Q: The target is a tRNA adenosine deaminase-associated protein from Streptomyces.

Target sequence: MYFAALLARTEDGWEASDTELDDVETLADLADLAREASTDDDTVLVMIEQEGAWFGVVRVDGEDDPRIYVSDAAAAARSSYGEILLTDELLGREPGDDGPDLDSLDLDGTEDGEPVSAEDDEDPSSALITHGPLGDDKILDDLGISAKELQTLEAEDALSAIAEALGASEVLETVR

Starting minibinder: SAARRAARRLFLLARVLIYYYYNYAGQSGYSADEYYDVYARELRSFPREFGVSRKVYEAAAEYLRKALEAR

Predicted structure:
Amino acid sequence: MYFAALLARTEDGWEASDTELDDVETLADLADLAREASTDDDTVLVMIEQEGAWFGVVRVDGEDDPRIYVSDAAAAARSSYGEILLTDELLGREPGDDGPDLDSLDLDGTEDGEPVSAEDDEDPSSALITHGPLGDDKILDDLGISAKELQTLEAEDALSAIAEALGASEVLETVR
Amino acid sequence: SAARRAARRLFLLARVLIYYYYNYAGQSGYSADEYYDVYARELRSFPREFGVSRKVYEAAAEYLRKALEAR
């Protein structure tokens, strides 16, 4: 289950609305939704939290390309919204990275197949990053939330903490 | 299809792990071999949760291995 909220900047602060993502299939769809909520092409933030595992912020300033921050990209990739936020541009392209050809894969047994058994996880060294943020960690810096602050937020508390820093706690509470 | 969508998400996870290698772990000077087993372990958690077949998992693990060895 996810929660999504939209904060649109106004002359007097922020206006909040709840947001249903059921019909959003691409980042462009999300950006269009955000721009429709804007006042005078001012900043719109779409904030997503999924099951306490990760949060995301999509920032749209007028007609500029969306800016994205994802608190735990590996967790997001497991969710239905990872494809929307984790774009080719955000992930970068490497030489020779044509991506997999799913048409050539034998999907026999997927969903009907034998799952790989759970294994004991070894504690990976701290130098081996398997979870972590991806995207623009300065996405809210000019709004008073530094990259360091953003990276310390826990997923379940992040939306409330961001709203508090923006002075928008009360409006966010109205759309819960 | 649900099968195609699950496979797509698994490869998305593999791409995220490639990102972590190039942007975090590889900058510390560790080799691709040192990270492959850890990152392949992360991919194994996906089939447990979403039921992809071993063939799809092995394709994703090979995709990850090739991208890490491109260095």

A: All structures and binding outcomes here are computer predictions, not measurements.

Q: Which binds more strongly, the starting sequence or a mutant with R to A at position 15 and V to T at position 16?

A: The starting sequence is predicted to, and stays the parent. In the binder's first helix, R15 forms a salt bridge with target D88 and packs on L91, while V16 rests on target A73 and A74. Alanine loses the bridge, and the more polar threonine keeps only A73. Either swap could be responsible.

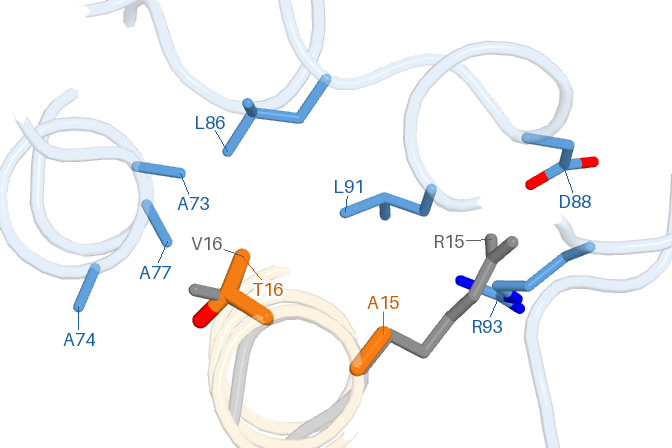
R to A at position 15 and V to T at position 16 near target A73, A74, D88 and L91, with old side chains gray, new ones orange and target residues blue. Throughout, dashed lines are the polar contacts of just the one model drawn; some don't hold up in repeat predictions, and the text doesn't count them.

Q: Is the interaction likely to be reinforced by R to D at position 48?

A: No, it is likely left as is, and the parent stays. This second-helix residue trades packing on target A118 for V116. Neither side chain forms a salt bridge, which may be why reversing the charge matters little.

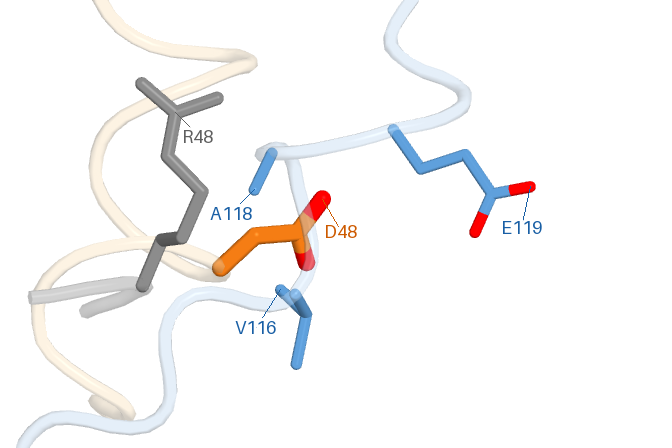
R to D at position 48, near target V116, A118 and E119.

Q: How does V to M at position 38 affect the thermodynamic favourability of binding?

A: It goes down in the prediction. Valine in the second helix packs on target L128, but the longer, more flexible methionine finds no stable partner. Binder Y20 also loses some packing, and Y24 its hydrogen bond to the target's P133 backbone.

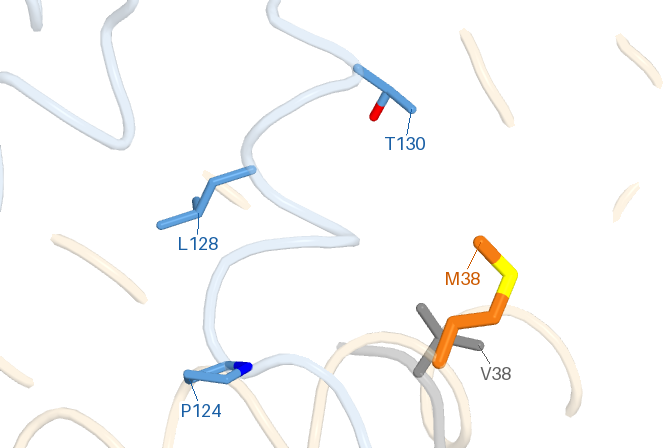
V to M at position 38, near target P124, L128 and T130.

Q: How does L to A at position 12 rank against the parent sequence?

A: The parent is predicted to bind more strongly. Leucine reaches from the first helix to target A77, G82, E83 and L86. Alanine only grazes that surface, probably leaving a hydrophobic space unfilled.

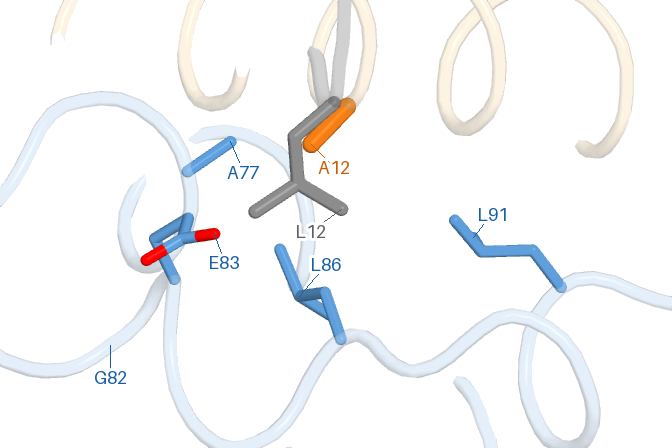
L to A at position 12, near target A77, G82, E83 and L86.

Q: Would K to N at position 55 reinforce the interaction?

A: Yes, it is likely reinforced, and this mutant becomes the parent sequence. Lysine in the third helix forms a salt bridge with target D106, whereas asparagine hydrogen-bonds to that residue's backbone. A short amide may hold this loop more precisely than a flexible charged chain.

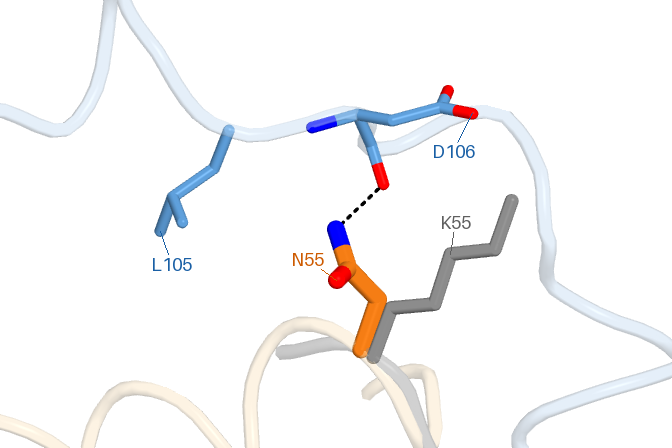
K to N at position 55, near target L105 and D106.

Q: What does R to N at position 48 do to the favourability of binding?

A: It is predicted to fall, so R48 stays. Arginine now just brushes target P115, and asparagine just brushes G113, which explains little. Farther away, binder Y63 loses its hydrogen bond and packing with target D97.

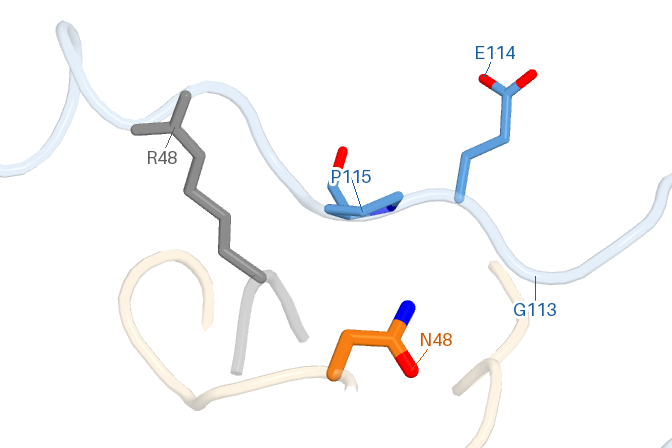
R to N at position 48, with the old binder laid onto the new pose, near target G113, E114 and P115.

Q: Which binds more strongly, the parent or a mutant with S to T at position 45?

A: The parent appears stronger in the prediction. Serine in the second helix hydrogen-bonds to target R78, while threonine hardly reaches it. The added methyl group may turn the hydroxyl away.

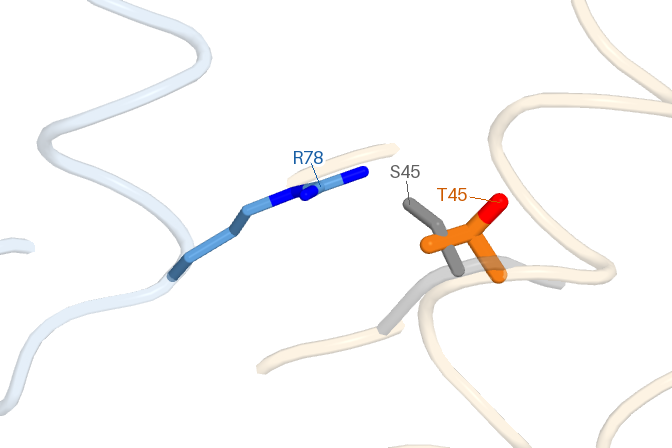
S to T at position 45, near target R78.

Q: Is F to Y at position 46 likely to strengthen the interaction?

A: No, it is likely undermined. Both rings pack on target R78 from the second helix, and tyrosine even adds a hydrogen bond to it. However, binder Y30 loses target A127 and binder Y63 loses target D97, so accommodating the hydroxyl may shift the wider fit.

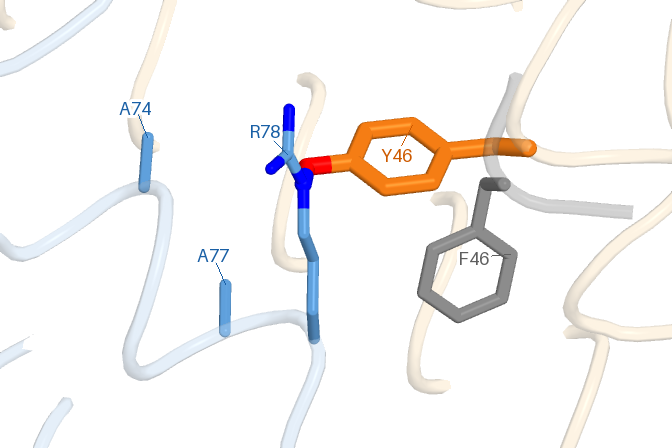
F to Y at position 46, near target A74, A77 and R78.

Q: How is favourability affected by Y to N at position 39 together with E to L at position 42?

A: It is expected to drop. In the second helix, Y39 hydrogen-bonds to the backbone of target I129 and packs on I129 and T130, which asparagine only skims. Leucine keeps E42's packing on target T130 but cannot replace its salt bridge to R78. The two effects cannot be separated.

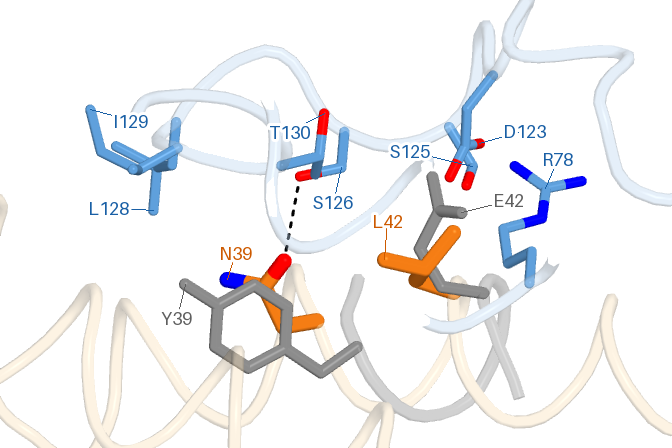
Y to N at position 39 and E to L at position 42, near target R78, I129 and T130.

Q: How does L to W at position 13 compare with the parent?

A: The parent is predicted to bind more strongly. Both side chains pack from the first helix onto target A74 and A77, so the bulkier ring gains no partner. Binder R9 loses target S80, possibly a sign of crowding.

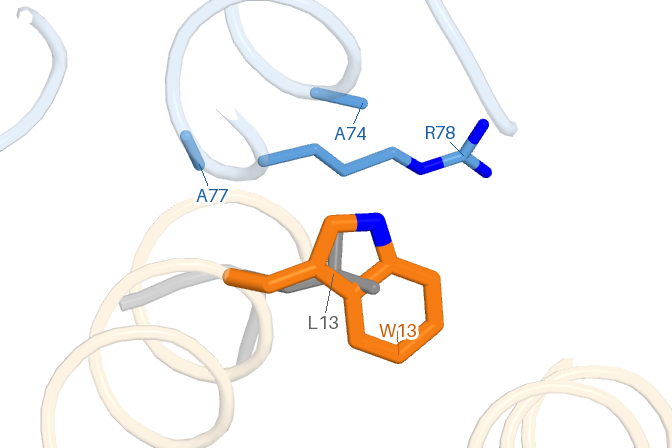
L to W at position 13, near target A74, A77 and R78.

Q: Do L to M at position 13 and R to N at position 48 together reinforce the interaction?

A: No, they likely weaken it. Methionine keeps target A74 but trades A77 for R78, and asparagine settles on target V116. Since the swap at 48 alone is also predicted to weaken this parent, methionine cannot be singled out.

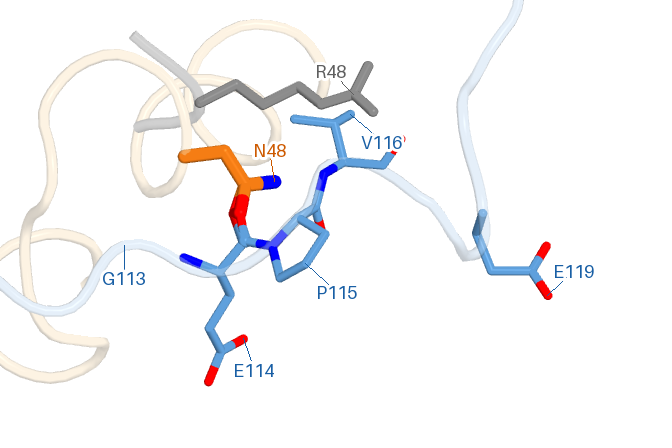
R to N at position 48, near target P115, V116 and E119.

Q: Does R to E at position 54 make binding more or less favourable?

A: It is essentially unaffected in the prediction, and the parent stays. In the starting design this third-helix arginine pairs with target E114, but in the current parent it has no lasting contact. Glutamate has none either, which probably explains the tolerance.

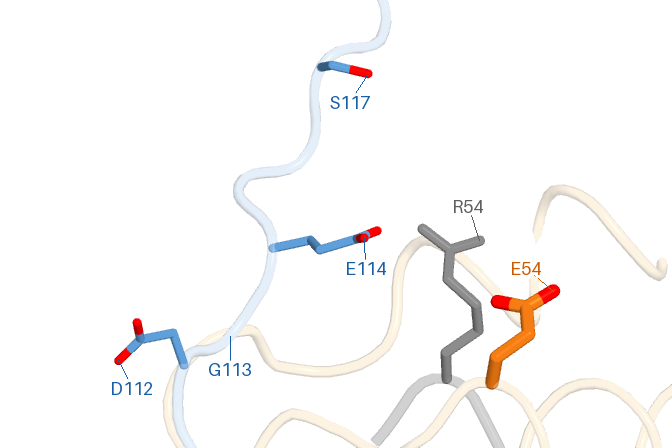
R to E at position 54, near target D112, G113 and E114.

Q: Which binds more strongly, the parent or a mutant with P to A at position 47?

A: The mutant is predicted to, and becomes the parent sequence. Neither residue holds a steady target contact. Proline disrupts helical hydrogen bonding, so alanine may steady the second helix. Elsewhere, binder R9 gains a salt bridge to target E83.

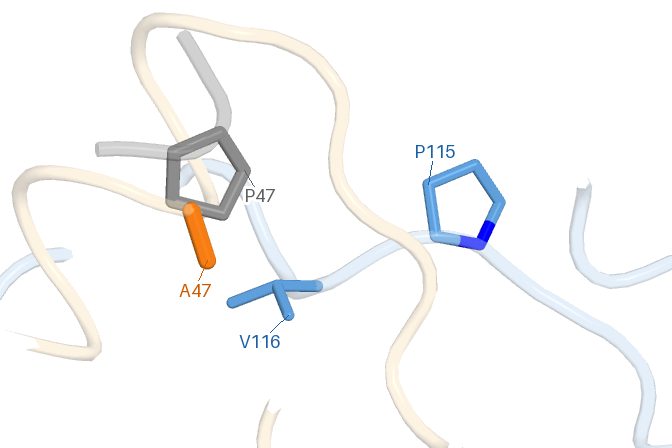
P to A at position 47, near target P115 and V116.

Q: With A47 in place, is R to N at position 48 likely to reinforce the interaction?

A: No, it is likely unchanged, and R48 stays. Both side chains only brush the target loop around V116. The same swap is predicted to weaken the earlier parent, so its effect seems to depend on the surrounding sequence.

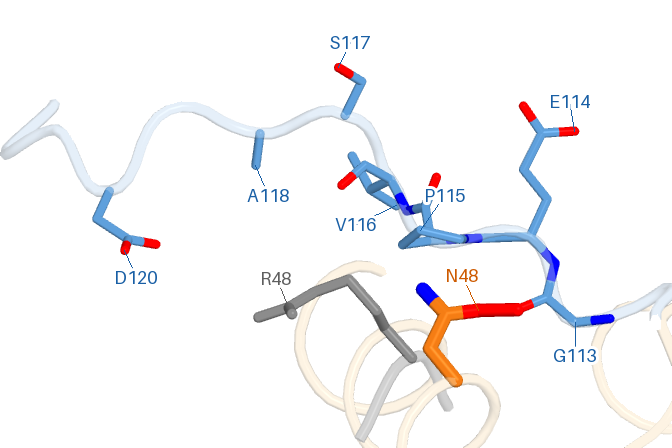
R to N at position 48, near target V116, S117 and A118.

Q: How does favourability respond to R to W at position 9 plus A to I at position 32?

A: It is predicted to rise, and both swaps are kept. In the first helix, tryptophan retains packing on target S79 and S80, adds R78, and replaces the salt bridge to E83 with a hydrogen bond. Position 32, in the second helix, has no stable target contact either way. The broad ring is a plausible contributor, but neither swap is tested alone.

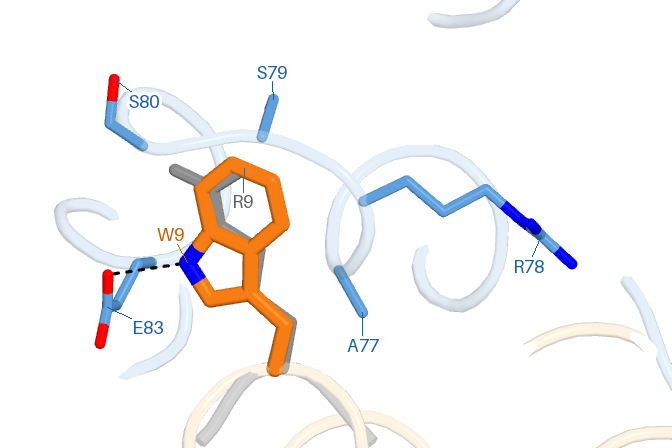
R to W at position 9, near target R78, S79, S80 and E83.

Q: Which design is best overall?

A: That last mutant, carrying W9, I32, A47 and N55, is predicted to bind far better than the start, with a confidently modelled interface.

Final sequence: SAARRAARWLFLLARVLIYYYYNYAGQSGYSIDEYYDVYARELRSFAREFGVSRNVYEAAAEYLRKALEAR

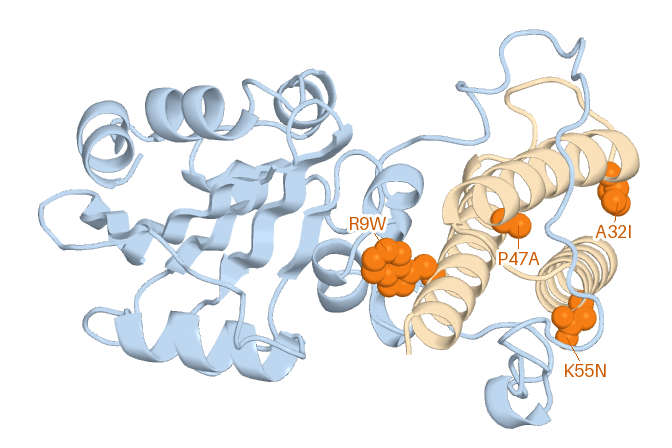
The final complex, with the target pale blue, the binder pale orange and side chains that differ from the start as orange spheres.

Q: What does this target want from a binder?

A: The predictions favor a first helix with leucine at 12 and 13 against the target surface around A74, A77 and L86. They also favor keeping binder R15 and V16 together, facing target D88 and A73. Binder Y20, Y24 and Y39 hydrogen-bond to the backbone of target loop 129–133. Target R78 is surrounded by binder W9, F46, F50 and the acidic E49.

Helix-friendly alanine is favored at binder position 47, a short amide at 55, and W9 and I32 as a pair. Positions 48 and 54 tolerate charge reversal in the parents tested. The predictions argue against shrinking L12, replacing Y39 and E42 together, and putting tryptophan at 13, methionine at 38, threonine at 45 or tyrosine at 46.